Researcher: The target is a pathogenicity locus protein from Oscillospiraceae: MPALTKAQRAMMSKNKDDLKLTALPGIGPRIGKYLNDVGFYRVGDLKGENAEDLYARNNVIRGFEDDPCFLYVFRMAIYFAEHDVQDPELLQWWRWRRPDEGPQGEKHTEE

The starting nanobody, numbered sequentially along its chain, is: QVQLVESGGGMVQPGGSLRLSCAASGFKFELFRMSWVRRAPGKGPEWVSYITGLGGTTDYADSVKGRFTISRDNAKNTLYLQMNSLKPEDTALYYCARTTGYPTSGEYDIWGQGTQVTVSS

A model of the two together, with the target as the first chain:
Amino acid sequence: MPALTKAQRAMMSKNKDDLKLTALPGIGPRIGKYLNDVGFYRVGDLKGENAEDLYARNNVIRGFEDDPCFLYVFRMAIYFAEHDVQDPELLQWWRWRRPDEGPQGEKHTEE
Amino acid sequence: QVQLVESGGGMVQPGGSLRLSCAASGFKFELFRMSWVRRAPGKGPEWVSYITGLGGTTDYADSVKGRFTISRDNAKNTLYLQMNSLKPEDTALYYCARTTGYPTSGEYDIWGQGTQVTVSS
Repeated sequence: MPALTKAQRAMMSKNKDDLKLTALPGIGPRIGKYLNDVGFYRVGDLKGENAEDLYARNNVIRGFEDDPCFLYVFRMAIYFAEHDVQDPELLQWWRWRRPDEGPQGEKHTEE
Repeated sequence: QVQLVESGGGMVQPGGSLRLSCAASGFKFELFRMSWVRRAPGKGPEWVSYITGLGGTTDYADSVKGRFTISRDNAKNTLYLQMNSLKPEDTALYYCARTTGYPTSGEYDIWGQGTQVTVSS
């Protein structure tokens, strides 16, 4: 997937704190609604948040452990919110998987 | 109804300790960030501390770091503030607040009535 979309570059050229959460890659209508329901409305609202906590709360709402990619998306989203200048490579949510997570860290899955 | 009710305030001598509680009802407590905010006599609101929904992150105003500890018990729908080494400047009405927006200067959509803490000889 591309490093930065046109929309992502537009966010960097404006007051990013006021951007809608769904402007971030990996945050679609469902995750956007979840974040709205728990008190996050704009990108700046993610400052000081905890990605593991957000993911775990999402799983409580879902009733099961959601796709781990959303944990990586939350890590990236918080990074974006907390920095005035971002490394474009770090705007790729898959780079936020830790070495002990995902396919290498998962058991019993032969994919 | 959505409600936050603080308790545990009182008078203590400098160096003393108090534990504040905030009982939440009417919403799924564990899904929301919470803060303690205080208002000293003649001053505006001052953010004290926040905690994320499941307690994964906490943070504190510089003036209380090392002395105050925020915690929550989601099974009891209760937020806590353990206050140690209290100083006269900690005298204030302490509120628990459901946090929206930016945590340290953020918006709060639900407030309790507050509980008074007075630190004096």

Modeller: Every structure and outcome here is a computed prediction, not a measurement.

Researcher: G101R replaces a glycine in the binder's CDR3. Gain, loss or no change?

Modeller: The start has no reliable pose, so its contacts are unknown. The prediction is a loss. The mutant cannot be placed reliably either, leaving the cause open.

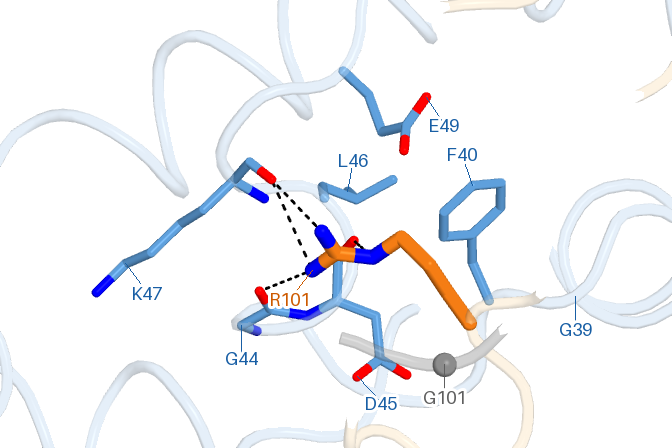
G101R near target Gly39 and Asp45, with the old binder overlaid on the new pose, the old residue gray, the new orange and the target's blue. Each close-up shows one of several predicted models, with close polar atoms joined by dashes; the text counts only contacts that most of the models share.

Researcher: Does T52S, in CDR2, give better affinity than the start?

Modeller: No, poorer predicted affinity. Serine keeps the hydroxyl and drops a methyl, so the methyl may matter, though the pose stays uncertain.

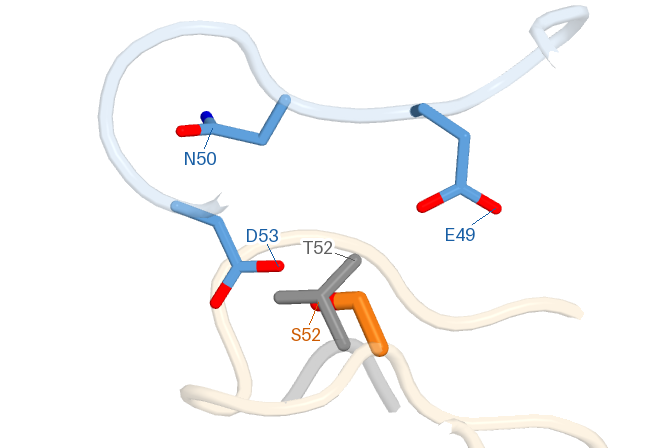
T52S with target Glu49, Asn50 and Asp53.

Researcher: Briefly: L31V, in CDR1, and binding?

Modeller: Predicted to impair it. Valine is shorter and branches nearer the backbone, but no dependable contacts show which matters.

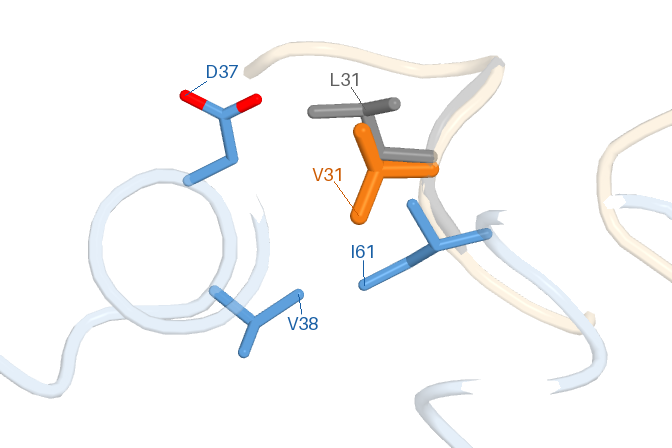
L31V near target Asp37, Val38 and Ile61, old binder overlaid on the new pose.

Researcher: My colleague thinks T52Y, an aromatic substitution in CDR2, binds more poorly than the start. True?

Modeller: Yes, the prediction agrees. With the placement unresolved, I cannot say why.

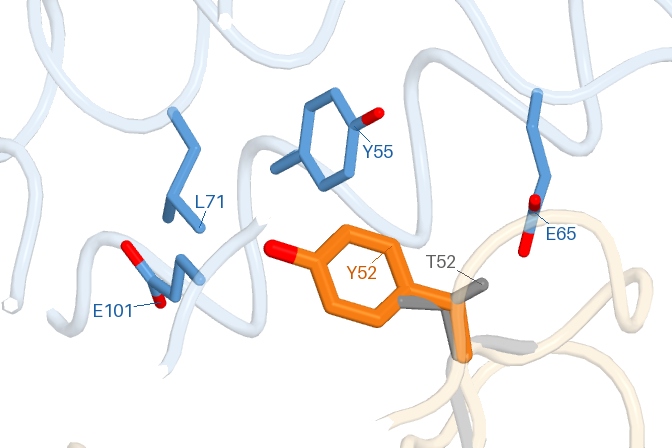
T52Y near target Tyr55, Glu65 and Leu71, old binder overlaid on the new pose.

Researcher: Identify the impact of T52G, which removes that side chain.

Modeller: Computed binding strength decreases, again without a trustworthy pose.

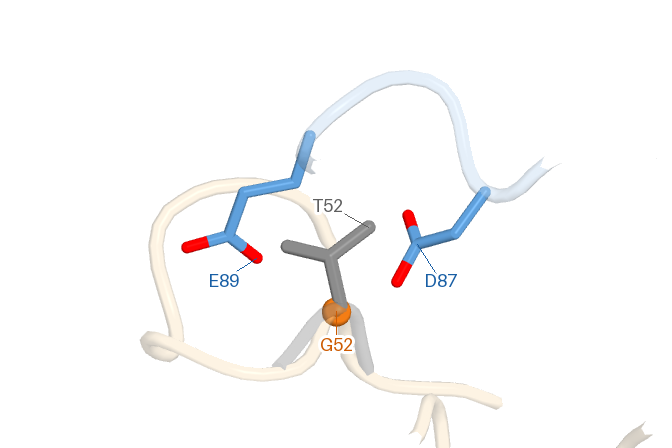
T52G near target Asp87 and Glu89, old binder overlaid on the new pose.

Researcher: T57Y enlarges another CDR2 threonine. Gain, loss or no change?

Modeller: A predicted loss, with no reliable contacts to explain it.

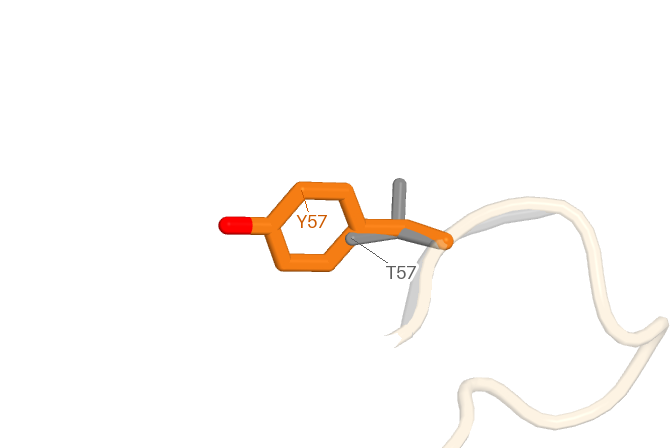
T57Y, old binder overlaid on the new pose, with no target residue close enough to draw.

Researcher: Does L54D, trading a CDR2 hydrophobe for a negative charge, improve affinity?

Modeller: No, modelled affinity is poorer. Where the aspartate sits is unclear.

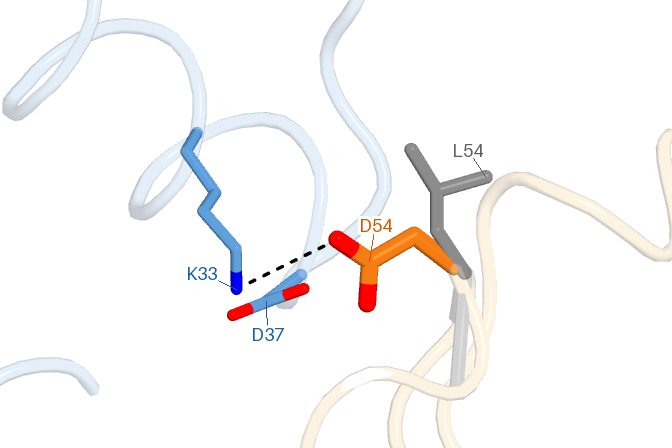
L54D near target Lys33 and Asp37, old binder overlaid on the new pose.

Researcher: Briefly: G53Y, also in CDR2, and binding?

Modeller: Expected to impair it, so the start remains the incumbent. Tyrosine could restrict the loop, but there is no firm pose to support that.

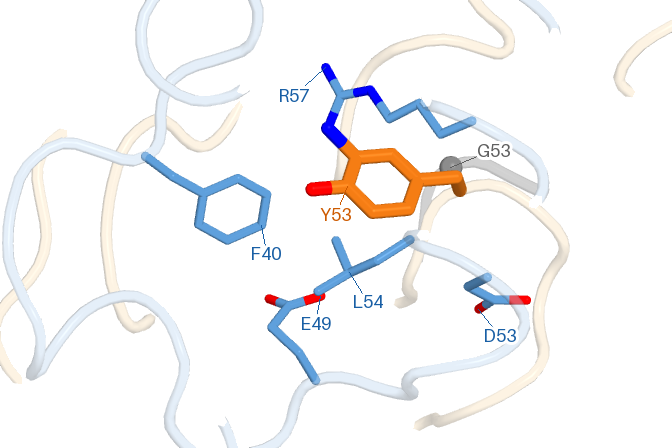
G53Y with target Phe40, Glu49, Asp53 and Arg57.

Researcher: E30L removes a negative charge from CDR1. Does it bind more poorly, as my colleague suspects?

Modeller: No, it is predicted to bind far more strongly, and becomes the incumbent. The complex now has a credible pose, with binder Leu30 against Val60 on a target helix. Leucine probably suits this nonpolar spot because burying glutamate means stripping water from a charge.

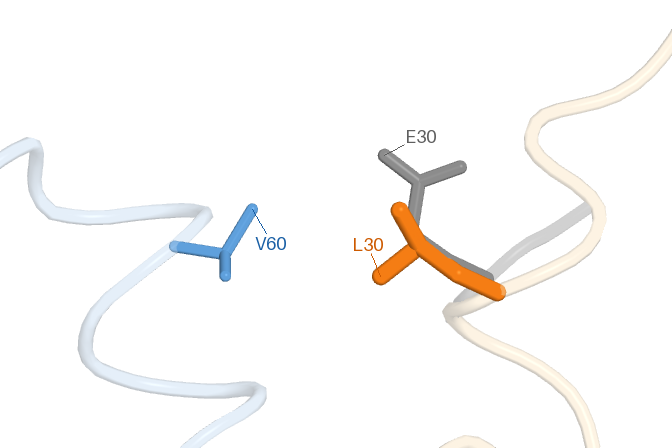
E30L with target Val60.

Researcher: In this incumbent, CDR2's Thr57 hydrogen-bonds to target Asn50. Identify the impact of T57N.

Modeller: Predicted binding strength increases, and the substitution is carried forward. Asn57 still bonds to target Asn50, now rests against it too, and adds hydrogen bonds to the backbone of target Gly48 and Glu49. Its amide, both donor and acceptor, seems well matched to this loop, apparently outweighing a backbone bond lost in this mutant between binder Gly56 and target Asn50.

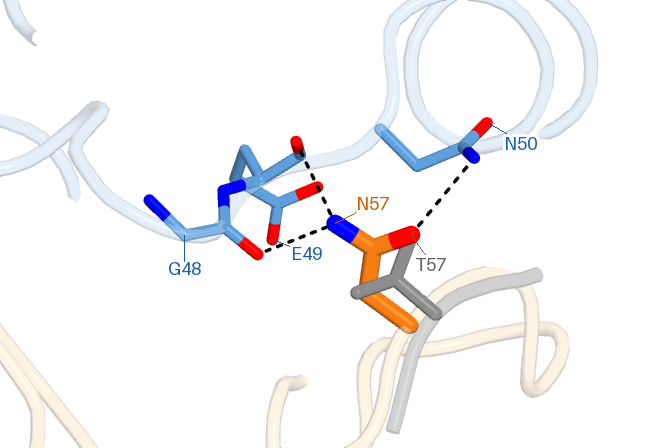
T57N with target Gly48, Glu49 and Asn50.

Researcher: CDR3's Thr100 lies against target Gly39. Gain, loss or no change from T100V?

Modeller: A predicted gain, making this mutant the incumbent. Val100 contacts target Tyr41 as well as Gly39. Swapping hydroxyl for methyl preserves the shape and probably offers the ring a better nonpolar partner. Binder Arg33 also gains a hydrogen bond to target Gly39's backbone, while losing one to target Lys47's backbone and a salt bridge to target Glu49, so packing may not be the whole explanation.

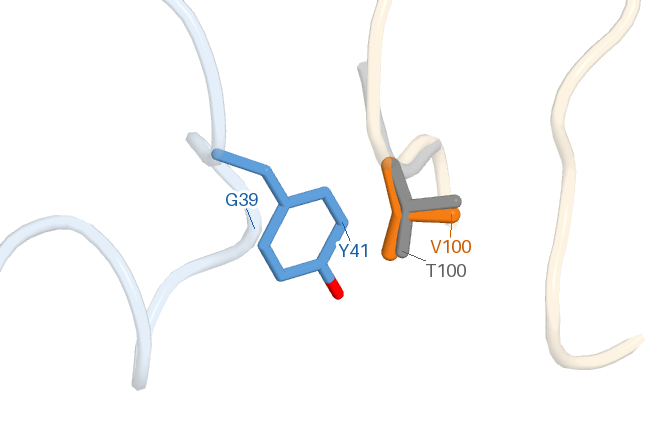
T100V with target Gly39 and Tyr41.

Researcher: Binder Gly101 shares a backbone-to-backbone hydrogen bond with target Gly39. Does G101K give better affinity than the incumbent?

Modeller: No, far poorer predicted affinity. The binder shifts, that bond disappears, and Lys101 only grazes target Asp45. Binder Val100 loses its packing, and binder Arg33 its bond to target Gly39. Such a close backbone approach probably leaves no room for a long side chain, which would also fit G101R.

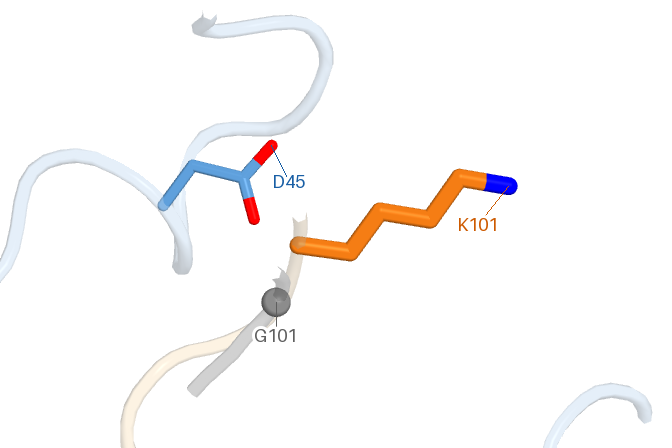
G101K near target Asp45, old binder overlaid on the new pose.

Researcher: Binder Thr52 now sits against target Glu49 and hydrogen-bonds to target Asp53. My colleague expects T52Y to weaken this incumbent. Is that so?

Modeller: Yes, predicted binding is far weaker, and the mutant has no dependable pose. The ring is probably too large for the space threonine fills.

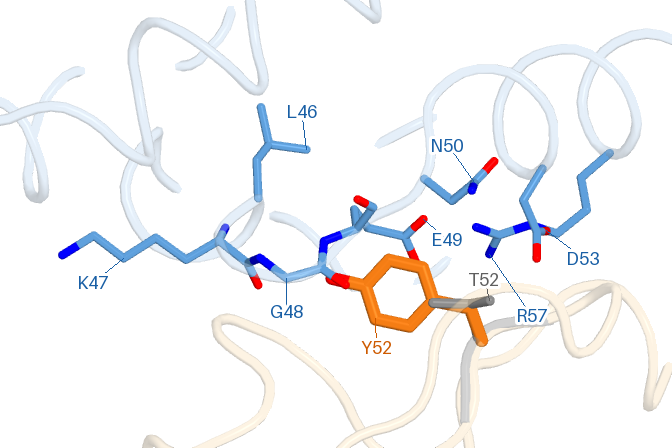
T52Y laid onto the incumbent's pose, near target Glu49, Asn50 and Asp53.

Researcher: Identify the impact of T52G, removing that same threonine side chain from the incumbent.

Modeller: Computed binding strength falls sharply. Gly52 hardly reaches target Asp53. Binder Leu31 loses its packing against target Arg57, and binder Arg33 and Tyr50 lose bonds to the target backbone at Asp45 and Gly48, respectively. Both engage target Glu49 instead, evidently without compensating. Taken with the serine and tyrosine mutants, this suggests the position needs threonine's size as well as its hydroxyl.

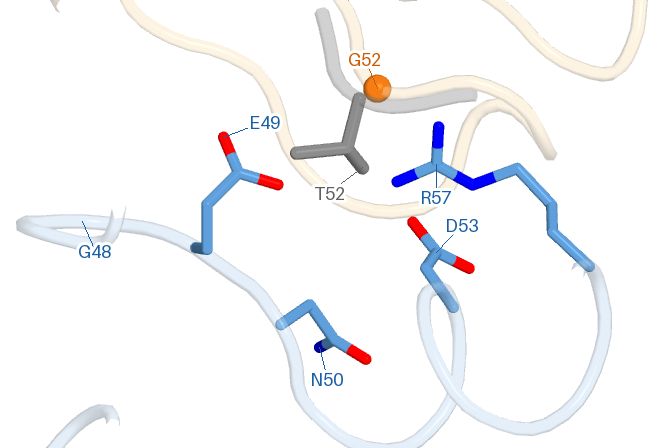
T52G with target Gly48, Glu49, Asp53 and Arg57.

Researcher: CDR3's Tyr102 hydrogen-bonds through its backbone to target Asp45. Gain, loss or no change from Y102G?

Modeller: Essentially no predicted change, so the incumbent keeps tyrosine. Gly102 makes the same backbone bond, which suggests the ring contributes little.

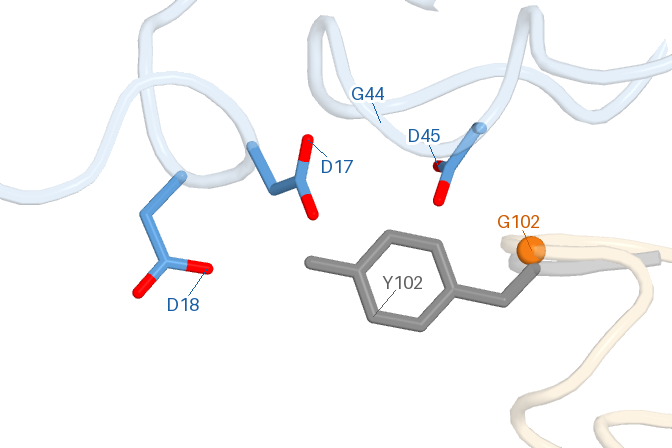
Y102G with target Asp17, Asp18, Gly44 and Asp45.

Researcher: Return to binder Gly101 and its backbone bond with target Gly39. Does G101D improve affinity?

Modeller: No, expected affinity is far poorer, and the binder can no longer be placed with confidence. Target Asp45 might repel the aspartate, but positive residues fare badly here too. The shared cause is more likely added bulk or the loss of glycine's backbone freedom.

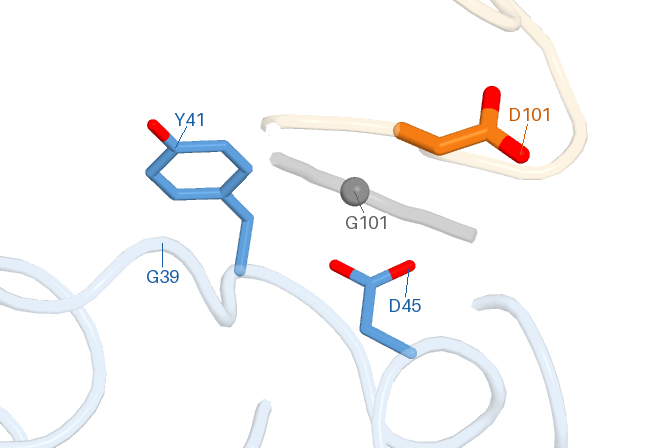
G101D laid onto the incumbent's pose, near target Gly39, Tyr41 and Asp45.

Researcher: Binder Leu54 nestles against target Asp53, Ala56 and Arg57, and its backbone bonds to that aspartate. Briefly: L54H and binding?

Modeller: Predicted to impair it greatly. His54 keeps those contacts, so they do not explain the drop. Elsewhere, binder Tyr50 loses its hold on target Gly48 and bonds to target Glu49, binder Arg33 loses its bond to target Asp45's backbone, and binder Leu31 gains contact with target Val60. Since aspartate also ranks below leucine, this helix face may prefer a nonpolar partner.

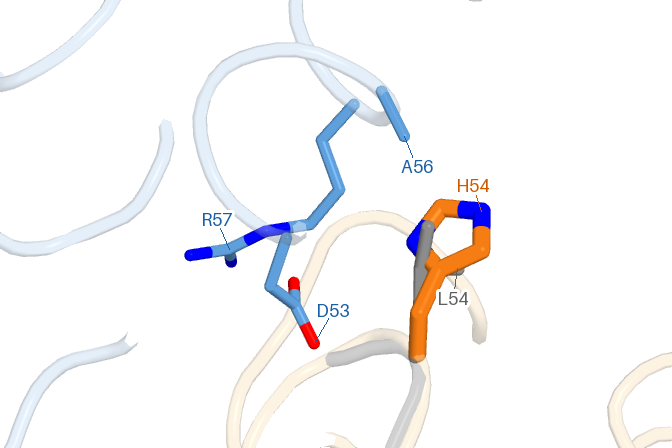
L54H with target Asp53, Ala56 and Arg57.

Researcher: Which design ranks best overall?

Modeller: The incumbent carrying E30L, T57N and T100V, which has a confidently modelled interface and far better predicted binding than the start: QVQLVESGGGMVQPGGSLRLSCAASGFKFLLFRMSWVRRAPGKGPEWVSYITGLGGNTDYADSVKGRFTISRDNAKNTLYLQMNSLKPEDTALYYCARTVGYPTSGEYDIWGQGTQVTVSS

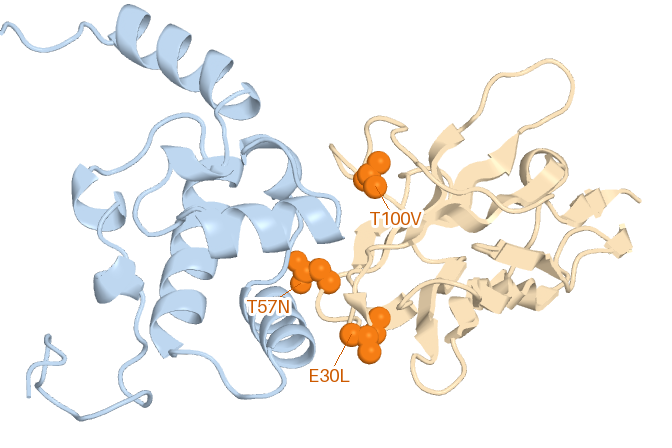
The whole final complex, target pale blue and binder pale orange, with the side chains changed by E30L, T57N and T100V as orange spheres.

Researcher: What does this target want from a binder?

Modeller: The predictions favor nonpolar side chains against its helices: binder Leu30 on target Val60, Leu31 on target Arg57 and Ile61, Phe32 on target Val38, and Leu54 around target Ala56.

They also favor compact polar residues in CDR2, with Thr52 bonding to target Asp53, and Asn57 to the target loop from Gly48 to Asn50. Binder Arg33 and Tyr50 bond to the target backbone, though no mutant tests them directly. In CDR3, the preference is for Val100 against target Tyr41 and for Gly101 pairing backbones with target Gly39, while the ring of binder Tyr102 appears dispensable.

On the binder, the predictions argue against glutamate at 30, shortening Leu31, shrinking or enlarging Thr52, tyrosine at 53 or 57, polar replacements for Leu54, and a charged side chain of either sign at 101.